Near one end of this target sits a run of three arginines, and the last of them is the landmark of the binding site. The starting design holds it from two sides, with polar and aliphatic side chains on its first helix and with the glutamine at its C-terminal tail. Around that arginine lie a greasy patch with methionine and isoleucine, a few acidic residues, and a loop carrying more arginines. The site therefore presents both grease and charge to a small binder.

The target is a DNA-binding GntR family transcriptional regulator from Kribbella, and the sequence used may be only one domain of it. The binder is a 67-residue minibinder. Everything here is computed, not measured: a model predicts the interfaces, and the changes in binding come from scoring those predictions.

Target sequence: MVRRRVMLIDDQAVELTDSYYPSKIASGTGLATAKKIRGGAVTLLAELGYEAGSVQEEISARPPTTDESAALDLADGEWVLILSRLIRTTAGEPLEMSIMTMTANGRRLRYQVSS
Starting design: SLSPLEEASVIAQLERLGEEVAEEERAKGYSVELVLVRMPDGSLVLYVIVFDGDEPVGVRKIRPVDQ

Predicted complex (target, then binder):
């Protein structure tokens, strides 16, 4: 199952996303009704009984396709950064594969590695 | 309507983008508060509330649009 979305900052499209899920996970019920969400994504997954075993990420860059240039309103000569993320359960089962495409201009992907 | 797993993915993305915006504002000398909200229609929005000292001076808005 695939979900597609565009992320906006101040109504400007900044990131395109394709997320792929095993079909057995696709049938969610709309459970949350709170207007303010407390805790982050890791806390929510834990509350749902999902334990993430590993996250593999790959970052690449290339010229945009025509569709990407239009969707992100890119100028001629601008490139895209692509963040691919594969999340597996502790049993090693794929849980989510996401492909995020963003303008390379002015964007940062920040990582802090354990010290 | 998103499954809880899909919603967690959107929240993670909102958190990452929110921190990019927060660092941009901190570089200008402001402080920030990040507030994640589920709207009545079920959509998710992250607000970055911008402060000069204790004075709220602006807000940035981050949201997904489903395709």
């Amino acid at each position: 199952m695939v979900r597609r979305r565009v992320m906006l900052i101040d109504d400007q499209a900044v990131e395109l996303t394709d997320s792929y899920y095993p079909s057995k996970i696709a049938s969610g019920t709309g459970l949350a009704t709170a207007k303010k969400i407390r805790g982050g994504a890791v806390t929510l997954l834990a509350e749902l009984g999902y334990e993430a075993g590993s996250v593999q990420e790959e970052i690449s860059a290339r010229p945009p396709t025509t569709d990407e240039s239009a969707a992100l309103d890119l100028a001629d000569g601008e490139w895209v950064l692509i963040l691919s993320r594969l999340i597996r359960t502790t049993a090693g089962e794929p849980l989510e594969m996401s492909i995020m495409t963003m303008t390379a201009n002015g964007r940062r992907l920040r990582y802090q590695v354990s010290s | 309507s998103l499954s809880p797993l899909e919603e967690a993915s959107v929240i993670a993305q909102l958190e990452r983008l929110g921190e990019e915006v927060a660092e941009e504002e901190r570089a200008k000398g402001y402080s920030v508060e990040l507030v994640l909200v589920r709207m009545p229609d079920g959509s998710l929005v992250l607000y970055v509330i911008v402060f000069d000292g204790d004075e709220p001076v602006g807000v940035r808005k981050i949201r997904p649009v489903d395709q």

The landmark arginine is target Arg5. The starting design is the first current lead, and each mutant is compared with the lead of its moment.

The first mutant puts asparagine in place of Gln13, in the binder's helix 1, and lysine in place of Leu36, in strand 1. Seemingly, its predicted affinity for the target is far lower than the current lead's. Gln13 hydrogen-bonds target Arg5, Glu15 and Thr17 and rests against Met7, while Leu36 pairs through its backbone with target Ile37 and also packs there. The mutant has no pose the model trusts, so its new contacts cannot be read. The shorter amide and the charge placed on a greasy contact are both plausible causes, and the pair does not separate them. The lead stays as it is.

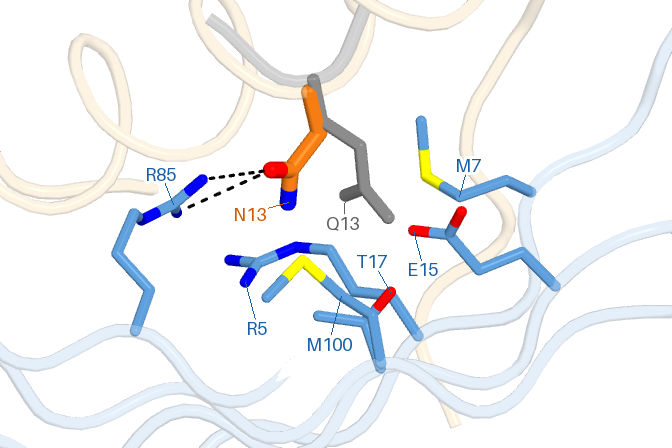
Asparagine in place of Gln13, with the old side chain in gray, the new one in orange and target residues including Arg5, Met7, Glu15 and Thr17 in blue. Throughout, dashed lines are the polar contacts of just the one model drawn; the discussion ignores those that don't recur across predictions.

Next, alanine replaces Glu6 and lysine replaces Leu14, both in helix 1. Predicted binding drops sharply. Glu6 forms a salt bridge with target Arg3 and also touches Tyr21, and Leu14 packs against Met7. Again no reliable pose emerges. One mutation removes a charge that faces an arginine and the other sets a charge against a methionine, so either may contribute. Neither is kept.

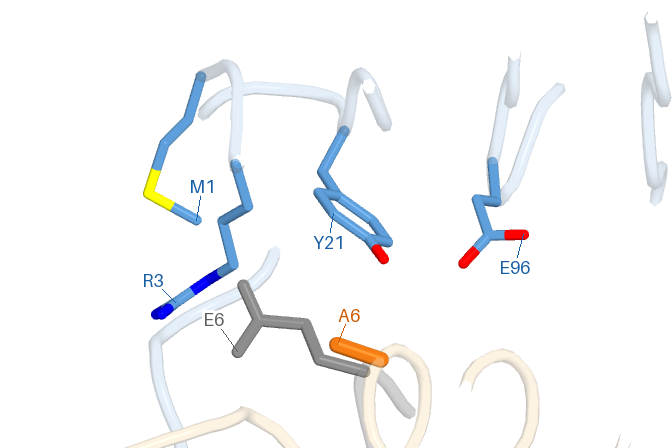
Alanine in place of Glu6, near target Arg3 and Tyr21.

Another helix 1 pair places arginine at Ala12 and leucine at Glu20. Bearing both, the binder is predicted to bind the target more strongly. Ala12 makes only marginal contact with target Ala41; Arg12 forms a salt bridge with Glu96, although it also lies near the like-charged Arg85. Glu20 gives up a salt bridge with Arg107, and Leu20 packs on that same residue instead. The new ionic contact with Glu96 may outweigh the lost one, but the two mutations are not tested apart. Both carry forward into the new current lead.

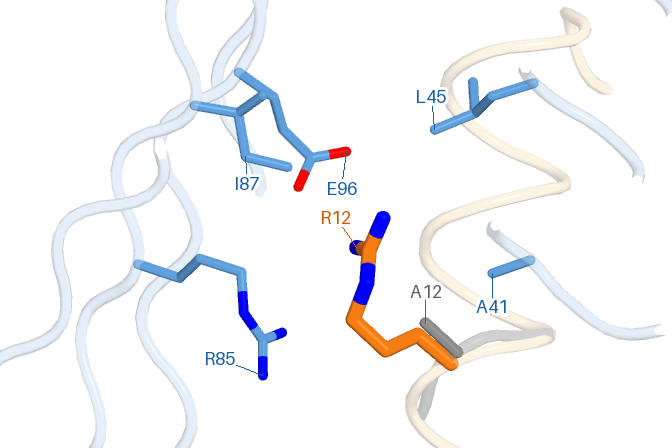
Arginine in place of Ala12, beside target Arg85 and Glu96.

A triple mutant has leucine in place of Glu6, phenylalanine in place of Ile11 and glutamine in place of Arg60, the last in strand 3. It shows essentially unchanged predicted binding. Leu6 keeps its packing on target Arg3 and Tyr21 but loses the salt bridge. Phe11 shifts from Gly40 and Ala41 towards Gly39, Gly40 and Leu44. Gln60 gives up the salt bridge with Asp10 and keeps only slight contact there. New packing may offset the lost charge pairs, though the mutant cannot show which change costs or pays. The lead is unchanged.

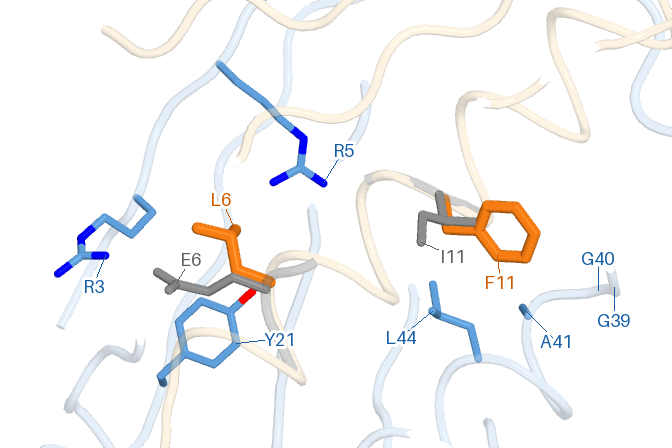
Leucine in place of Glu6 and phenylalanine in place of Ile11, near target Arg3, Tyr21, Gly40 and Leu44.

Now, when it comes to lysine in place of Ile11 and tyrosine in place of Asp66 near the C-terminus, predicted binding gets better. Ile11 packs on target Gly40 and Ala41, whereas Lys11 has no steady contact with the target. Asp66 only grazes Arg4 and Arg5, while Tyr66 packs on Arg5. A broad aromatic ring lying against an arginine is a reasonable source of the gain, but the lysine's share is unknown. Both mutations join the current lead.

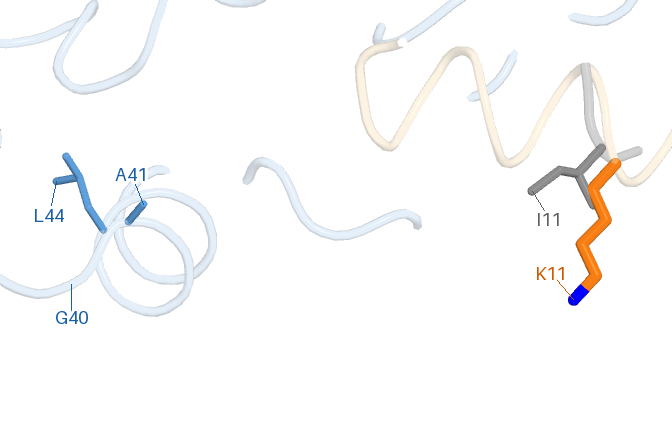
Lysine in place of Ile11, near target Gly40, Ala41 and Leu44.

Glutamine in place of Glu6 then comes with tryptophan in place of Ile62, in strand 3. This mutant should bind the target far less tightly than the current lead, by the model's estimate. Glu6 has its salt bridge with target Arg3, and Ile62 packs on Ile9. No dependable pose is found for the mutant. Tryptophan is much larger than isoleucine and may not fit, while glutamine lacks the charge that pairs with Arg3. The lead keeps Glu6 and Ile62.

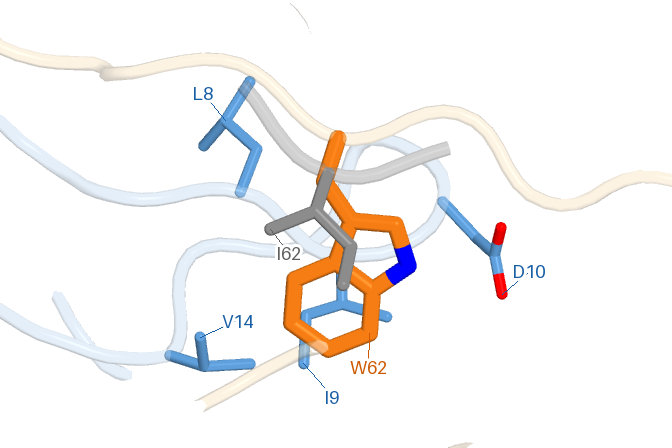
Tryptophan in place of Ile62, laid onto the earlier design's pose near target Ile9 and Asp10.

In the next mutant, leucine stands in place of Arg16 and asparagine in place of Arg60. Seemingly, predicted affinity is lower than the lead's. Arg16 forms a salt bridge with target Glu15 and packs on Leu109, despite lying near Arg85 and Arg107; Leu16 only skims Arg108 and Leu109. Asn60 still touches Asp10 but has no salt bridge with it. The shared theme is the loss of positive charge facing acidic residues, which is a likely reason. The lead retains both arginines.

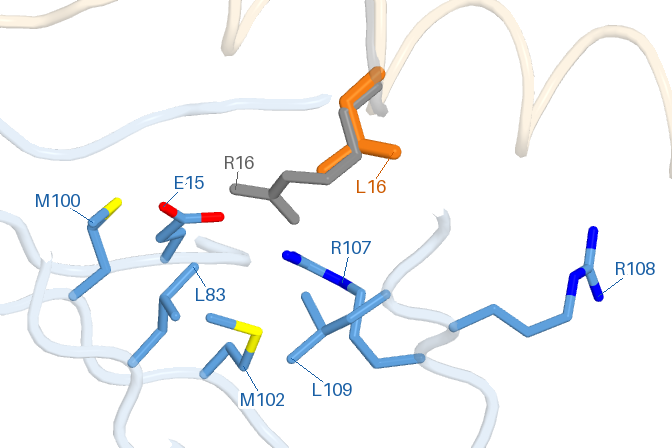
Leucine in place of Arg16, near target Glu15, Arg107 and Leu109.

Tryptophan in place of Arg12 is paired with tyrosine in place of Ile62. Binding is predicted to drop. Trp12 packs on target Arg85 and Met100 but cannot keep the salt bridge with Glu96. Tyr62 still packs on Ile9, yet neighbouring Val21 loses its own contact there. A new salt bridge from Glu24 to Arg108 does not rescue the mutant. Losing the charge pair with Glu96 may matter most, although Tyr62 could share the blame. Neither mutation is kept.

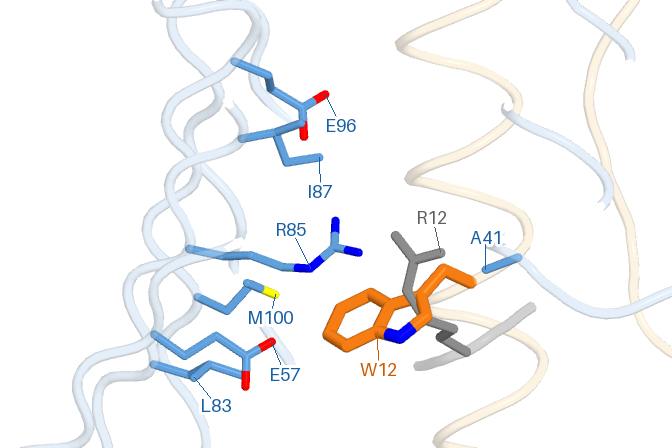
Tryptophan in place of Arg12, near target Arg85, Glu96 and Met100.

Two greasy positions change together when phenylalanine replaces Leu17 and methionine replaces Leu20. Bearing these substitutions, the binder is predicted to bind the target far less strongly. Phe17 reaches more of the target than Leu17 does, touching Met7, Ile9, Val14, Glu15 and Arg107, and Met20 still packs on Arg107. Only the packing of Arg16 on Leu109 disappears. The contact list does not account for so large a fall; a crowded fit around the bulkier ring is one possibility. The lead keeps both leucines.

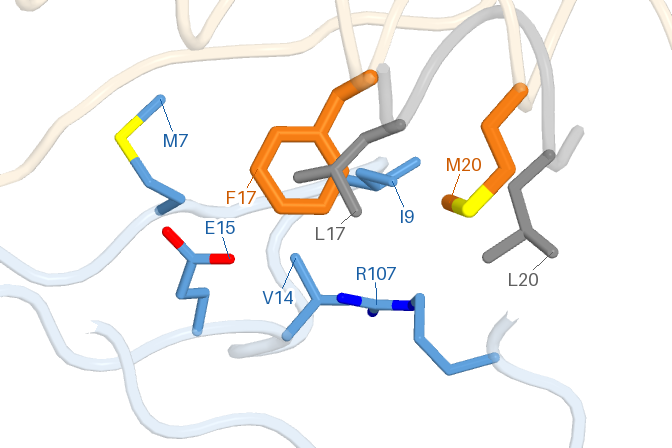
Phenylalanine in place of Leu17 and methionine in place of Leu20, near target Met7, Ile9, Val14 and Arg107.

Away from the interface, tyrosine replaces Phe51 in strand 2 and arginine replaces Glu55 in strand 3. The mutant shows improved predicted binding. None of the four side chains, old or new, has a steady contact with the target, so the contacts leave the gain unexplained. Both mutations enter the new current lead.

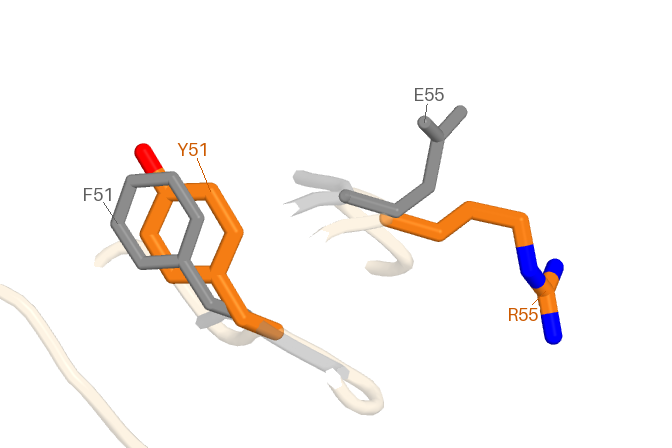
Tyrosine in place of Phe51 and arginine in place of Glu55, with no target residue close enough to be drawn.

Valine in place of Leu20 comes with glutamate in place of Arg60. For this pair, predicted binding gets much worse. Leu20 packs on target Arg107, and Arg60 pairs with Asp10. The mutant gives no trustworthy pose, but Glu60 would bring negative charge towards an aspartate, and that repulsion is a likely problem. The smaller valine may add to it. The lead is unchanged.

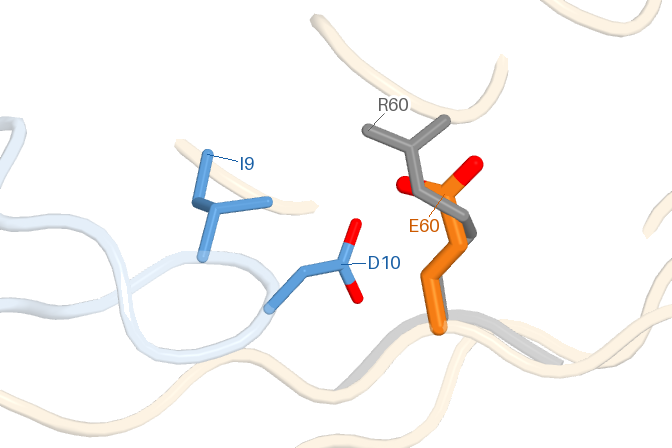
Glutamate in place of Arg60, laid onto the earlier design's pose near target Ile9 and Asp10.

Asparagine in place of Glu23, late in helix 1, is combined with phenylalanine in place of Pro64, in strand 3. The mutant should bind less tightly than the lead, according to the prediction. Glu23 bridges target Arg108 and Arg110, while Asn23 only brushes Arg110. Phe64 keeps Pro64's contact with Met7 and adds Arg5, but nearby Val65 no longer packs on Leu8. Loss of negative charge among the loop arginines is a plausible cause, with Phe64 not excluded. Glu23 and Pro64 stay.

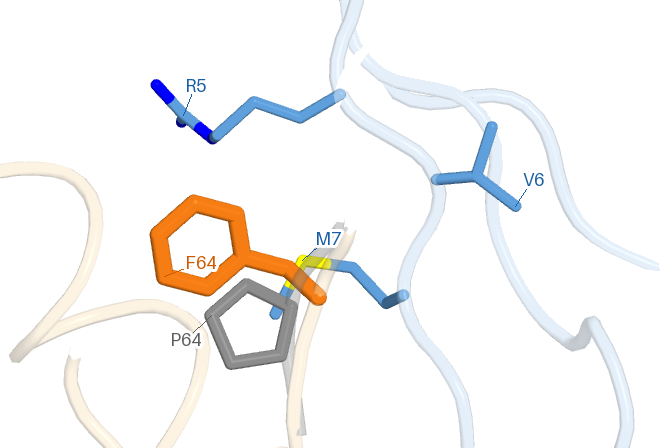
Phenylalanine in place of Pro64, near target Arg5, Val6 and Met7.

Helix 1 next takes alanine in place of Leu5 and phenylalanine in place of Arg16. Seemingly, the predicted affinity is far below that of the lead. Leu5 packs on target Tyr21 and Leu95, and Ala5 keeps only Tyr21. Phe16 still packs on Leu109 but has no salt bridge with Glu15. The mutant loses grease at one position and charge at the other, and either loss may explain the result. Both original residues remain.

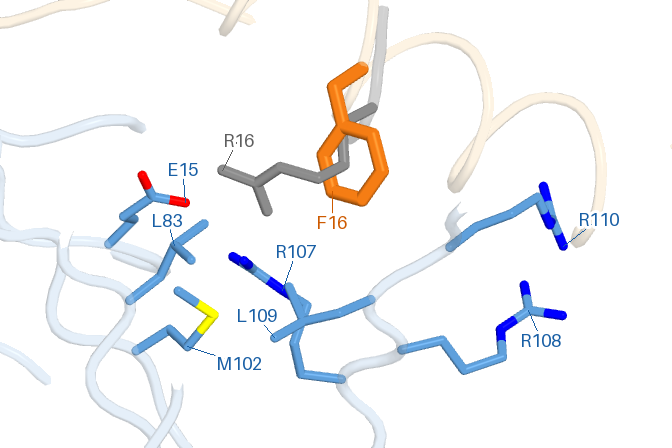
Phenylalanine in place of Arg16, near target Glu15, Arg107 and Leu109.

Valine in place of Arg12 joins leucine in place of Arg16. Predicted binding drops sharply. Val12 packs on target Gly40 and Leu44 but leaves Glu96 without its salt bridge, and Leu16 has no steady contact at all, so the bridge to Glu15 goes too. Two lost charge pairs offer a simple explanation. The lead keeps Arg12 and Arg16.

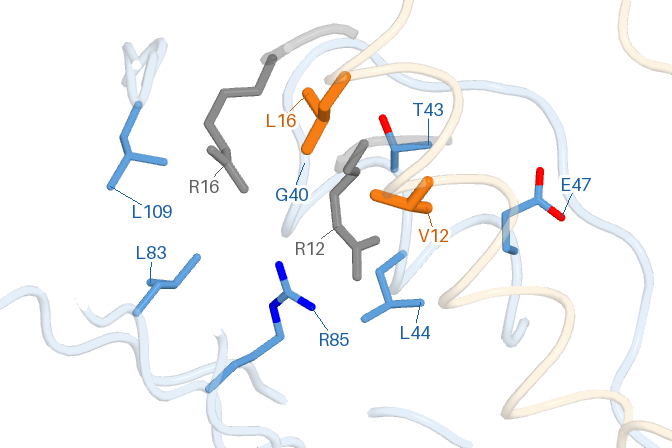
Valine in place of Arg12 and leucine in place of Arg16, near target Gly40, Leu44, Arg85 and Leu109.

A triple mutant then puts glutamate in place of Ser3, at the start of helix 1, with lysine in place of Glu33 and tyrosine in place of Leu34, both in strand 1. Bearing all three, the binder is predicted to bind the target more strongly. None of these positions has a steady contact with the target before or after, and Ser9 even loses its hydrogen bond to Arg5. The contacts do not explain the gain. All three mutations pass into the new current lead.

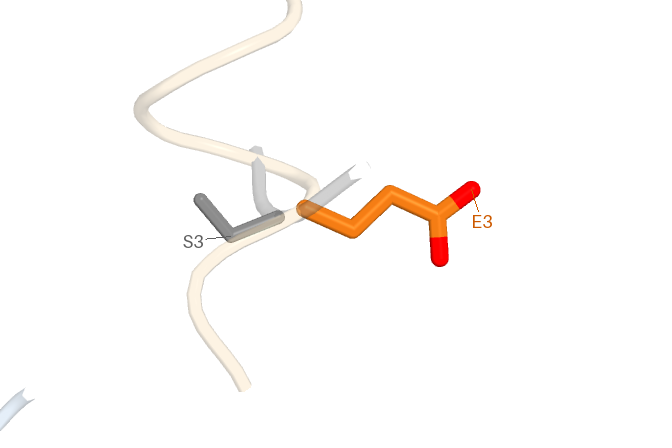
Glutamate in place of Ser3, with no target residue close enough to be drawn.

Alanine in place of Leu17 is tried with phenylalanine in place of Tyr66. The mutant shows reduced predicted binding. Leu17 packs on target Met7, Ile9 and Val14; Ala17 reaches only Ile9. Phe66 still packs on Arg5, as Tyr66 does. The smaller side chain at position 17 is the more visible loss, though the missing tyrosine hydroxyl could also count. Neither mutation is kept.

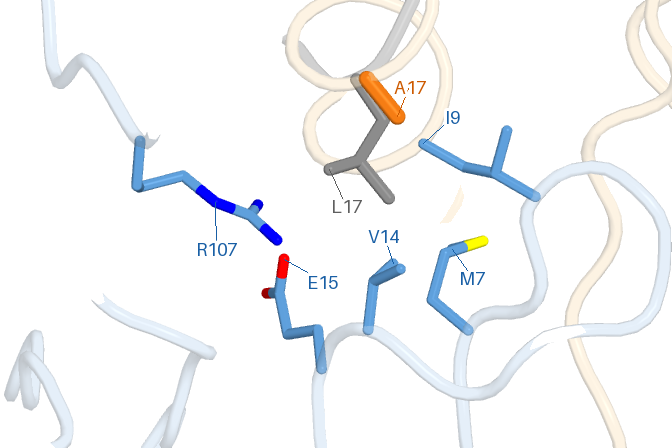
Alanine in place of Leu17, near target Met7, Ile9 and Val14.

Asparagine replaces both Ser9 and Gln13 in helix 1. For this pair, predicted binding gets worse. Asn9 gains hydrogen bonds, reaching target Arg5, Ser19 and Ser98 as well as the Glu96 that Ser9 already holds. Asn13 keeps its bonds to Arg5, Glu15 and Thr17 but no longer touches Met100, and Glu6 loses a salt bridge with Arg5. The extra polar contacts evidently do not make up for what is lost, and the contacts alone cannot say which mutation is responsible. Ser9 and Gln13 stay.

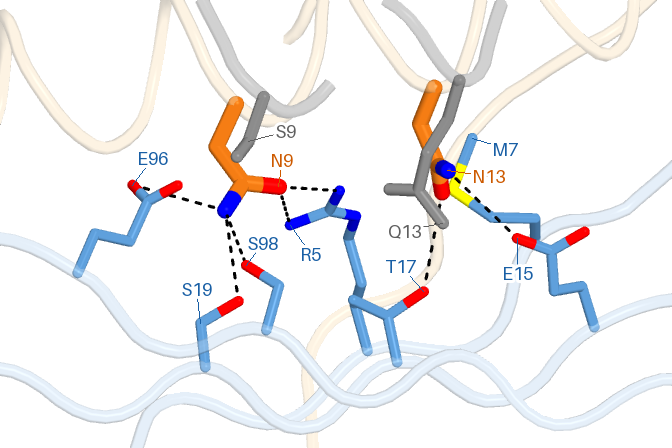
Asparagine in place of Ser9 and of Gln13, near target Arg5, Glu15, Thr17 and Glu96.

The best design overall is therefore the lead that took in glutamate at 3, lysine at 33 and tyrosine at 34, on top of the earlier gains at 11, 12, 20, 51, 55 and 66. Its binding is predicted to be far better than that of the starting design.

Best design: SLEPLEEASVKRQLERLGELVAEEERAKGYSVKYVLVRMPDGSLVLYVIVYDGDRPVGVRKIRPVYQ

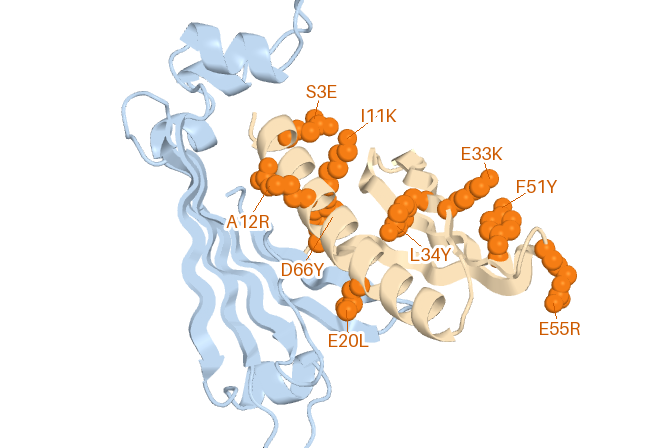
The whole complex, with the target in pale blue, the binder in pale orange and the side chains that differ from the start as orange spheres.

What the predictions favor is a helix with a greasy face and charged edges, backed by strand 3. Leucines at 5, 14 and 17 suit the patch around target Tyr21, Met7 and Ile9. At 17, both a larger ring and a smaller alanine come out worse, each alongside another mutation. Leucine at 20 goes with a gain, while methionine and valine there appear only in mutants that fall far behind. In strand 3, isoleucine at 62 seems better left alone than widened to an aromatic.

Charge should answer charge. Arginine at 12 faces Glu96 and arginine at 16 faces Glu15, and every uncharged replacement tried at either, always in company, is predicted to weaken binding. Glutamate at 23 suits the loop arginines. Arginine at 60 suits Asp10; glutamine is tolerated in one combination, but glutamate is best avoided. Glutamate at 6 pairs with Arg3, yet leucine in that same combination holds level, so its charge is not clearly essential. Glutamine at 13 looks preferable to asparagine, and tyrosine at 66 gives Arg5 an aromatic partner.

Two cautions remain. More contacts do not guarantee stronger predicted binding, as the mutants at 17 and 9 show. And some gains come from positions that never touch the target, for reasons the contacts leave open.